# Minibinder mutations against a Chloroflexota cyclic nucleotide-binding domain-containing protein

Target: MDNLAESLKQVPLLGALSTEQLQMLARLATIKNFGKGKKIIQQGEPGAGLFVILDGTVEVTVKPNPTASEIKITTLSQGDFFGEMALIDGFPRSATITALSETRVVELGRWVFLDAMRREPSIGVALVPILTRRIRELEQYRHQHQAEYTAS

Starting binder: MSRRRLSRRELRRAVREIRRLARRQGLDFEDFKPEGYEIFESDGVIVALNKFGDLYIVQDGRLHQVERLDI

Computed backbone of the complex, before any changes:
């Protein structure tokens, strides 16, 4: 229990939560194992939750369009996480994540998280300042680099 | 990790190609600063990734902007 809460605390989205709030979420989280070659997240599927890697390595891949070859982007390992935004938005995933070795993760499901926020609304209140800070940081970064993001 | 680091010459060429394609496709790339991106080759294509998970891929003569990675 304490180890799961410490794993969740590493996730920036959850960083403003109190020890009690993190322990509540930790009791709802599960540990899952994925064998080498298993897909944990498939690109295009609705977001299912947050994953924190306890052990092992995963590969992040992307198809830029449906007919393109899969492109290897990066790897993630112990202490890394993915699906942070999926906790909130549930939008289709932009990448596939595949276990490169036997991999253990802490999983916090989106439904479980939404239910926790319903029971303890202070969790949701704590997230708002984190999200607004991210918006400001992203806007400042983009102004410094002055890149324009367009579909045209 | 199976990505390949680019030599300095290759990096300059990649940045030039990204800027050229961005201009052709309607992006203002005079302001693109490659220092904010890790630029590498994976499986024969050029990839640019920043710390926010924004991703650009050069493939088949086009610059693709992929939706932000949730990592």
């Amino acid at each position: 229990m304490d180890n799961l809460a410490e794993s969740l605390k590493q996730v920036p989205l959850l960083g403003a939560l109190s020890t009690e709030q993190l322990q509540m979420l930790a009791r709802l989280a599960t540990i899952k194992n994925f064998g080498k070659g298993k897909k944990i997240i498939q690109q295009g599927e609705p977001g299912a939750g947050l994953f924190v890697i306890l052990d092992g390595t995963v590969e992040v891949t992307v198809k830029p369009n449906p007919t393109a070859s899969e492109i290897k982007i990066t790897t993630l390992s112990q202490g890394d996480f993915f699906g942070e935004m999926a906790l909130i938005d549930g939008f289709p995933r932009s990448a596939t994540i595949t276990a490169l070795s036997e991999t253990r993760v802490v999983e916090l499901g989106r439904w479980v998280f939404l239910d926790a926020m319903r029971r303890e609304p202070s969790i949701g209140v704590a997230l708002v300042p984190i999200l607004t800070r991210r918006i400001r940081e992203l806007e400042q970064y983009r102004h410094q680099h002055q890149a324009e993001y367009t579909a045209s | 990790m199976s990505r390949r680091r680019l030599s300095r010459r290759e990096l300059r060429r990649a940045v030039r190609e990204i800027r050229r394609l961005a201009r052709r496709q309607g992006l203002d790339f005079e302001d693109f600063k490659p220092e904010g991106y890790e630029i590498f080759e994976s499986d024969g294509v050029i990839v640019a990734l920043n710390k926010f998970g924004d991703l650009y891929i050069v493939q088949d003569g086009r610059l693709h902007q992929v939706e932000r990675l949730d990592i």

All structures and binding effects here were computed, not measured, and may be mistaken.

## The binder's loops and their neighboring strands

Round 1 combined binder mutations Ser2 to Lys, Leu49 to Arg and Asp70 to Ala. Ser2 and Leu49 had grazed target Lys72 and Ile73, while loop residue Asp70 hydrogen-bonded to the target backbone from Gly83 to Ala86 and formed a salt bridge with Arg93. The predicted interaction suffered badly, with no reliable pose. Losing the carboxylate was a plausible cause, though it was not tested alone.

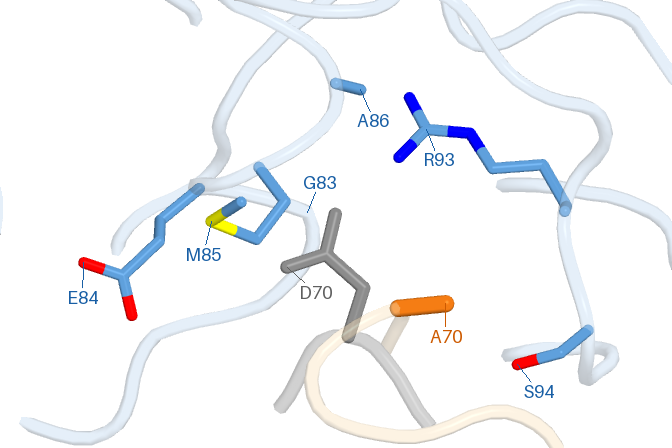
Asp70 to Ala near target Gly83 to Ala86 and Arg93, with the old side chain gray, the new one orange and target residues blue. Only one of the repeated predictions is pictured each time, with dashes for its possible hydrogen bonds; some don't hold up in repeat predictions, and the text doesn't count them.

Round 2 examined Phe29 to Leu, Lys33 to Val and Gly36 to Asp, all in binder loops. Phe29 had no steady contact, Lys33 lay against target His145 and bonded to the Gln144 backbone, and the Gly36 backbone bonded to Tyr141. Predicted binding was enhanced, and this variant became the reference, the design on which further mutations were made. Leu29 brushed His145, Val33 still packed against it, and Asp36 bonded to Tyr141 through its side chain. That bond may have helped, but the three mutations could not be separated.

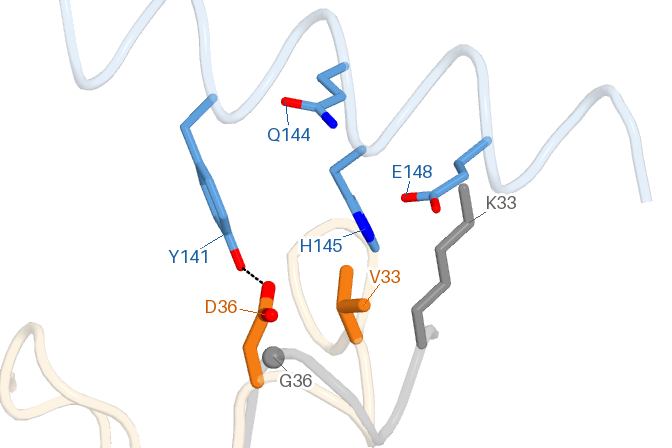
Lys33 to Val and Gly36 to Asp beside target Tyr141, Gln144 and His145.

Round 3 scored Arg3 to Lys, Asp36 to Glu and Val47 to Glu. Binder Arg3 had skimmed target Ile73 and Thr74, Asp36 bonded to Tyr141, and strand residue Val47 packed against Ile73. The computed verdict was a large loss, without a credible pose. Glu47 may have forced a charge into a hydrophobic contact, or Glu36 may have overreached its partner.

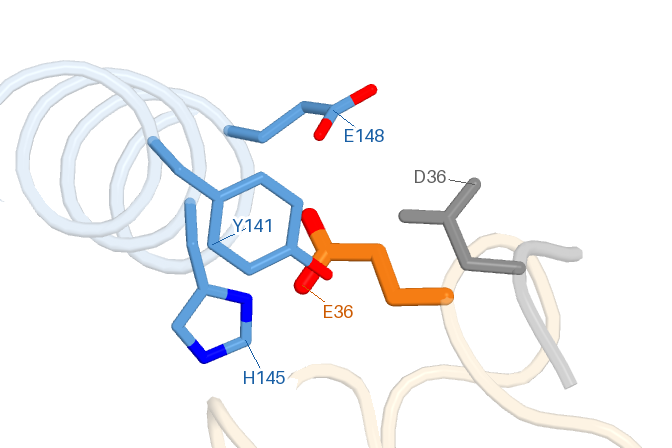
Asp36 to Glu, laid onto the earlier pose, near target Tyr141 and His145.

Round 4 changed binder Glu30 to Leu, Phe40 to Met, Phe52 to Gln and Asp70 to Glu. The Glu30 backbone had bonded to target His145, Phe40 and Phe52 rested on Ile73 and Tyr141 respectively, and Asp70 held the backbone around Met85. When these entered the reference, predicted binding declined sharply and no dependable pose emerged. Removing two aromatic contacts or lengthening the acid could each have been responsible.

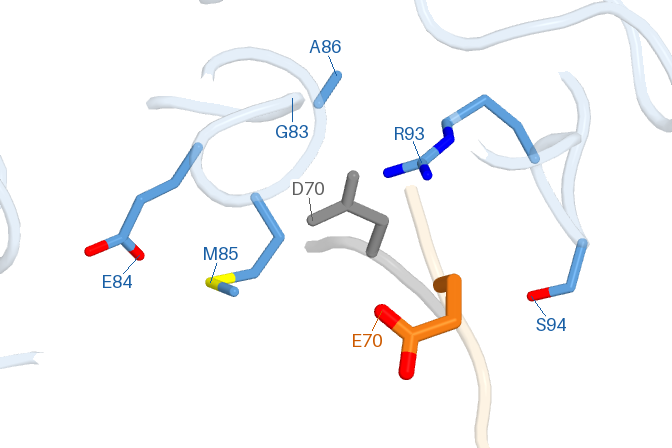
Asp70 to Glu beside target Gly83 to Ala86, Arg93 and Ser94.

Round 5 made the binder loop mutations Leu29 to Val, Phe32 to Tyr and Glu67 to Ile. The first two residues had only brushed target His145, and the third Ser94. With these changes, the modelled complex seemed far more loosely bound, and its pose was uncertain. Such faint contacts did not explain the result.

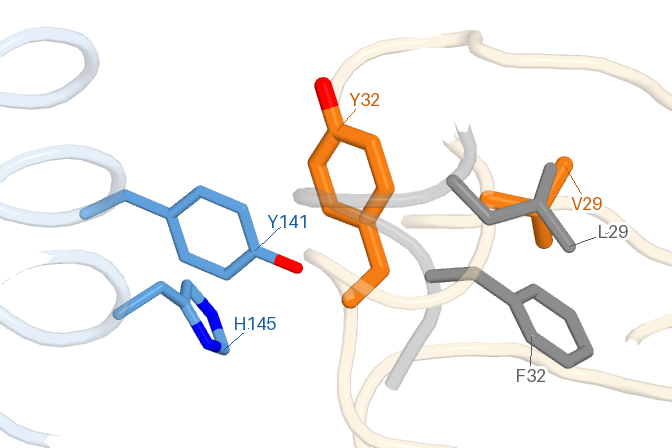
Phe32 to Tyr and Leu29 to Val near target Tyr141 and His145.

Round 6 combined Asp31 to Leu, His64 to Arg and Leu69 to Gln. The binder's Asp31 backbone had bonded to target His145, while His64 lay against target Pro64 and Leu69 against Ser94. The predicted interaction suffered heavily, leaving no trustworthy pose. Both packing residues had become flexible and polar, which may have loosened their fit.

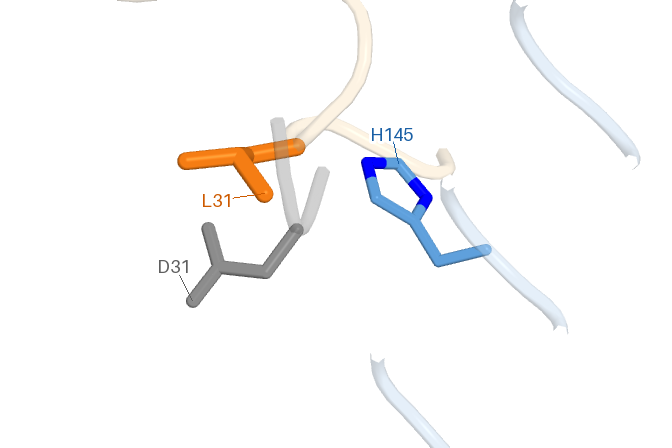
Asp31 to Leu, laid onto the earlier pose, near target His145.

## The binder's sheet

Round 7 examined Val45 to Ala, where the binder's second strand packed against target Ile71. Predicted binding was enhanced, and the variant became the reference. Ala45 kept the contact. Binder Asp31 now touched target Arg142, Asp43 bonded to the Lys72 backbone, and the Arg68 backbone bonded to Ser94, although Met1 left Lys72. The smaller side chain perhaps let the sheet settle closer.

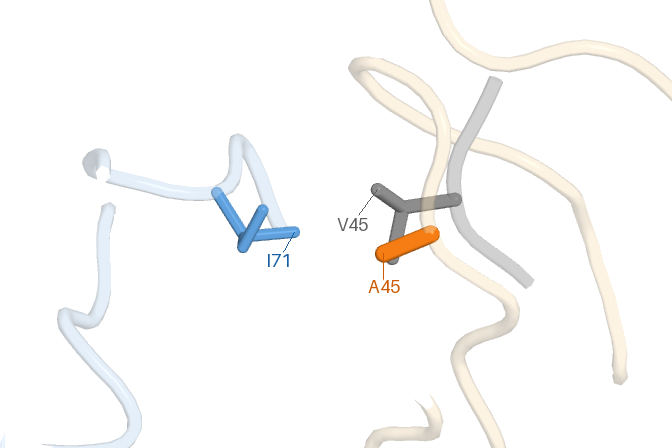
Val45 to Ala against target Ile71.

Round 8 scored His64 to Tyr in the binder's fourth strand, where the histidine had rested on target Pro64. The computed verdict was neutral, so the reference stayed. Tyr64 kept that packing and also touched and hydrogen-bonded to target Asn65. The added bond may merely have replaced one with water.

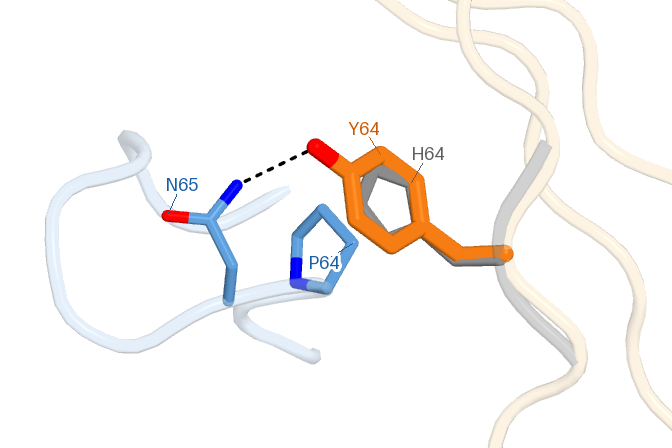
His64 to Tyr beside target Pro64 and Asn65.

## The C-terminal loop and the binder's periphery

Round 9 changed binder Glu67 to Asp, at a loop position that grazed target Ser94. When this entered the reference, predicted binding held steady, and the mutation was not kept. Asp67 made the same faint contact, and binder Asp43 gained packing against target Ile71. The acid's length apparently mattered little here.

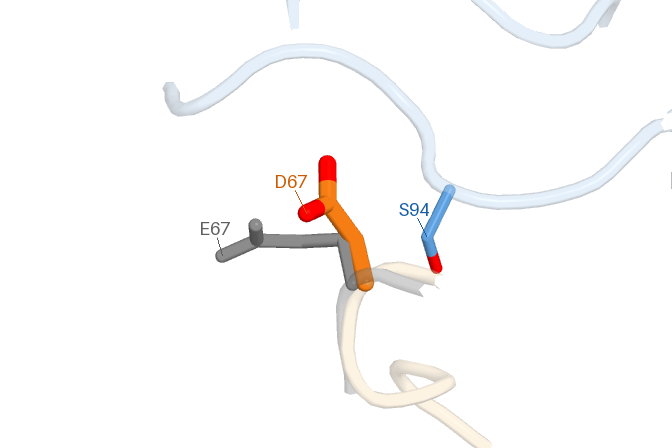
Glu67 to Asp near target Ser94.

Round 10 changed binder Leu69, which packed against target Ser94, to Arg. With this mutation, the modelled complex seemed much more loosely bound. Arg69 only skimmed target Glu84 and Met85. Its neighbors also lost hydrogen bonds: Arg68 to Ser94, and Asp70 to Gly83 and Glu84. Leucine probably seated the loop in a way that a long polar side chain could not, consistent with the Gln variant in round 6.

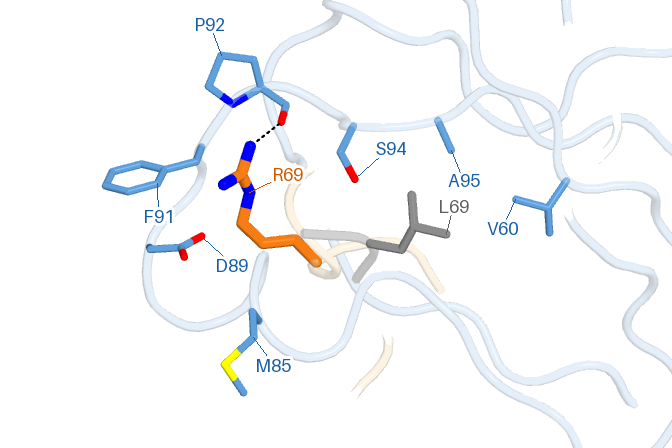
Leu69 to Arg among target Val60, Met85, Phe91, Ser94 and Ala95.

Round 11 tested Glu17 to Leu, at a position in the binder's helix with no steady target contact. The predicted interaction was essentially unaffected, and the reference stayed. Leu17 made no lasting contact either, which probably explained the result, although binder Arg3 lost a bond to the backbone of target Ile73.

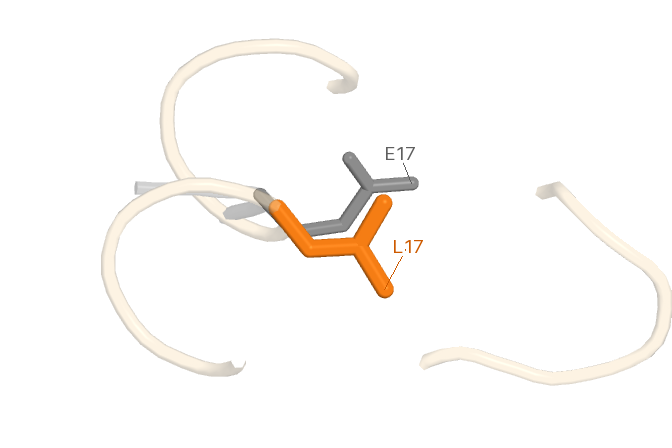
Glu17 to Leu, with no target residue close enough to be drawn.

Round 12 examined binder mutations Asp36 to Asn, Leu55 to Tyr, Asp70 to Pro and Ile71 to Ala. Asp36 had bonded to target Tyr141, Leu55 packed against Val62 and Ile73, Asp70 held the backbone around Met85, and the binder's Ile71 lay on Leu76. Predicted binding was greatly diminished, with no reliable pose. Proline lacks both a carboxylate and a backbone NH, but crowding by Tyr55 or lost packing at position 71 could also have contributed.

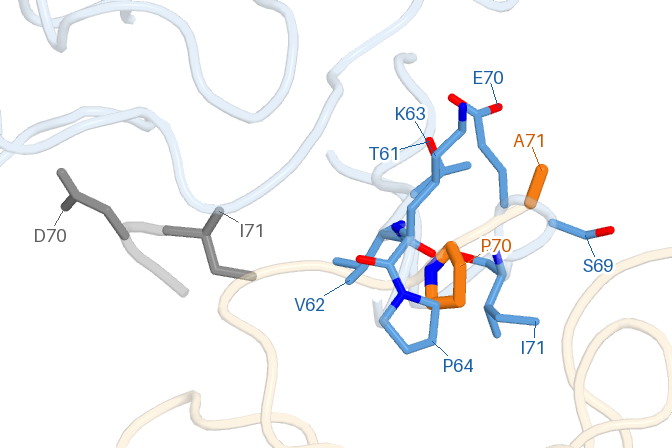
Asp70 to Pro and Ile71 to Ala, laid onto the earlier pose, with target Thr61 to Pro64 and Ser69 to Ile71.

Round 13 scored Phe32 to Thr, Leu69 to Arg and Ile71 to Ala in the binder. Phe32 had no steady contact, while the other two packed against target Ser94 and Leu76 respectively. The computed verdict was a large loss, and the pose could not be trusted. Arg69 had been costly alone, so it may have sufficed here.

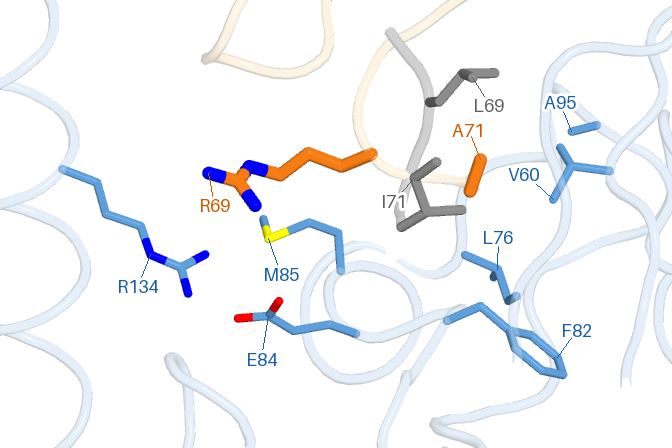
Leu69 to Arg and Ile71 to Ala near target Val60, Leu76, Phe82 and Met85.

## The sheet edge and the terminal segments

Round 14 combined binder mutations Leu11 to Arg, Gln59 to Leu, His64 to Tyr and Glu67 to Asp. Helix residue Leu11 had no steady contact, and strand residue Gln59 brushed target Pro64, Ala68, Ser69 and Ile71. His64 rested on target Pro64, and Glu67 grazed Ser94. When these entered the reference, predicted binding improved, and all four were carried forward. Arg11 remained out of contact, Leu59 brushed Pro64 and Ala68, Tyr64 bonded to Asn65, and Asp67 still grazed Ser94. Tyr64 and Asp67 had each been neutral alone, so the gain may have come from the other two or from the combination. The contacts did not settle which.

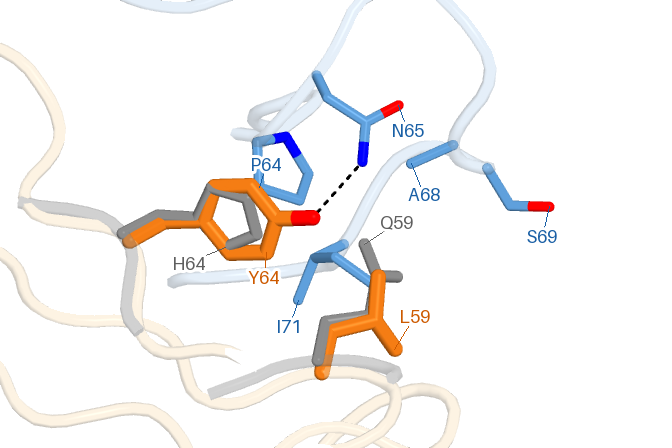
His64 to Tyr and Gln59 to Leu near target Pro64, Asn65 and Ala68.

Round 15 changed binder Ser2 to Asn, Phe40 to Tyr, Asp67 to Ala and Asp70 to Asn. Ser2 and Asp67 had skimmed target Lys72 and Ser94, Phe40 packed against Ile73, and Asp70 held the backbone from Gly83 to Ala86. With these mutations, the modelled complex seemed far more loosely bound and took a different pose. Asn2 and Asn70 had no steady contacts, Tyr40 brushed target Val125 and Val128, and Ala67 brushed Leu87 and Leu114. Together with the Ala, Glu and Pro variants, this suggested that position 70 needed both aspartate's charge and its length, though it was never mutated alone.

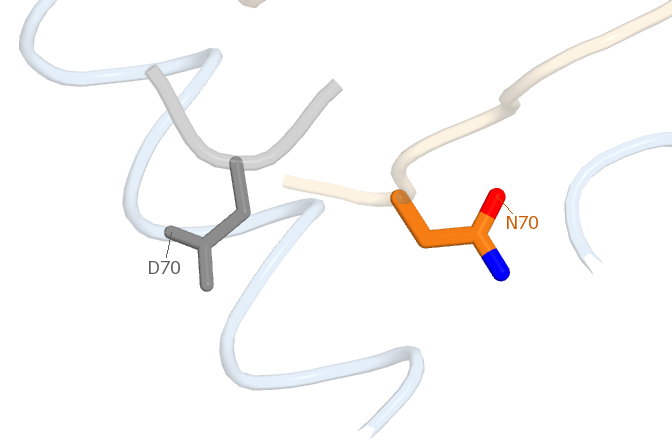
Asp70 to Asn, with the old binder laid onto the new pose and no target residue close enough to be drawn.

Round 16 combined binder mutations Ser2 to Lys, Val33 to Leu, Ile57 to Val and Leu69 to Arg. Ser2 had grazed target Lys72, Val33 packed against His145, Ile57 against Val62 and Pro64, and Leu69 against Ser94. The predicted interaction suffered severely. Lys2 had no steady contact, Leu33 kept His145, Val57 lost Val62, and Arg69 only brushed Met85 and Ser94. Binder Ile71 moved from target Leu76 to Val60 and Ala95, and the backbone bond to Ser94 passed from Arg68 to Asp67. As in round 10, Arg69 had probably unsettled the loop.

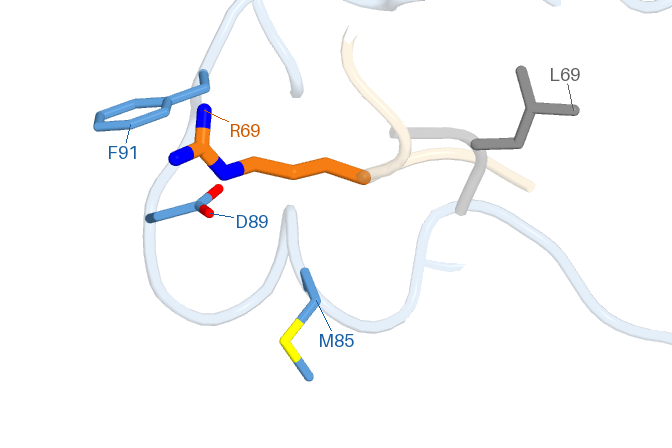
Leu69 to Arg, with the old binder laid onto the new pose, near target Met85, Asp89 and Phe91.

## The interface as a whole

The best design came from round 14 and carried the mutations of rounds 2, 7 and 14. It was predicted to bind far better than the starting binder, with a confidently modelled interface.

Final binder: MSRRRLSRRERRRAVREIRRLARRQGLDLEDFVPEDYEIFESDGAIVALNKFGDLYIVLDGRLYQVDRLDI

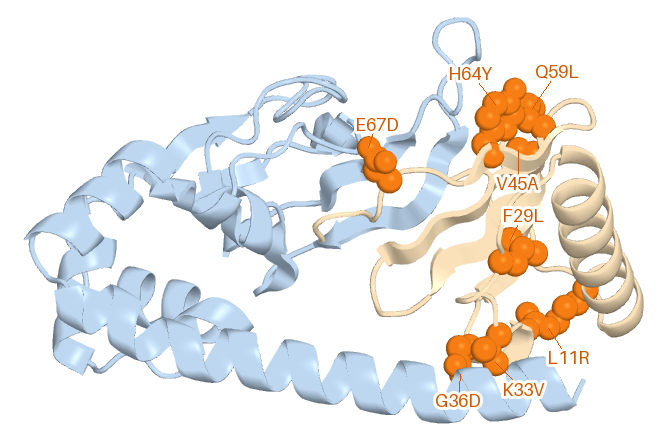
The final complex, with the target pale blue, the binder pale orange and side chains that differ from the start as orange spheres.

The predictions favored a binder that engaged three parts of the target. In the C-terminal loop, they favored Asp70 bonding to the target backbone from Gly83 to Ala86, flanked by hydrophobic Leu69 on target Ser94 and Ile71 on target Leu76. Against target Val62, Pro64, Ile71 and Ile73, they favored a nonpolar sheet face of Phe40, Val47, Leu55 and Ile57, with a small alanine at 45 and either His or Tyr at 64. Along its edge, binder Ser42 and Asp43 bonded to target Lys72. At the target's C-terminal helix, the favored design placed Asp36 and Phe52 on Tyr141, Val33 on His145, and Asp31 in a salt bridge with Arg142.

The clearest change to avoid was arginine at binder position 69. Replacing Asp70, putting a charge at 47 or shrinking the binder's Ile71 also accompanied large predicted losses, but only alongside other mutations.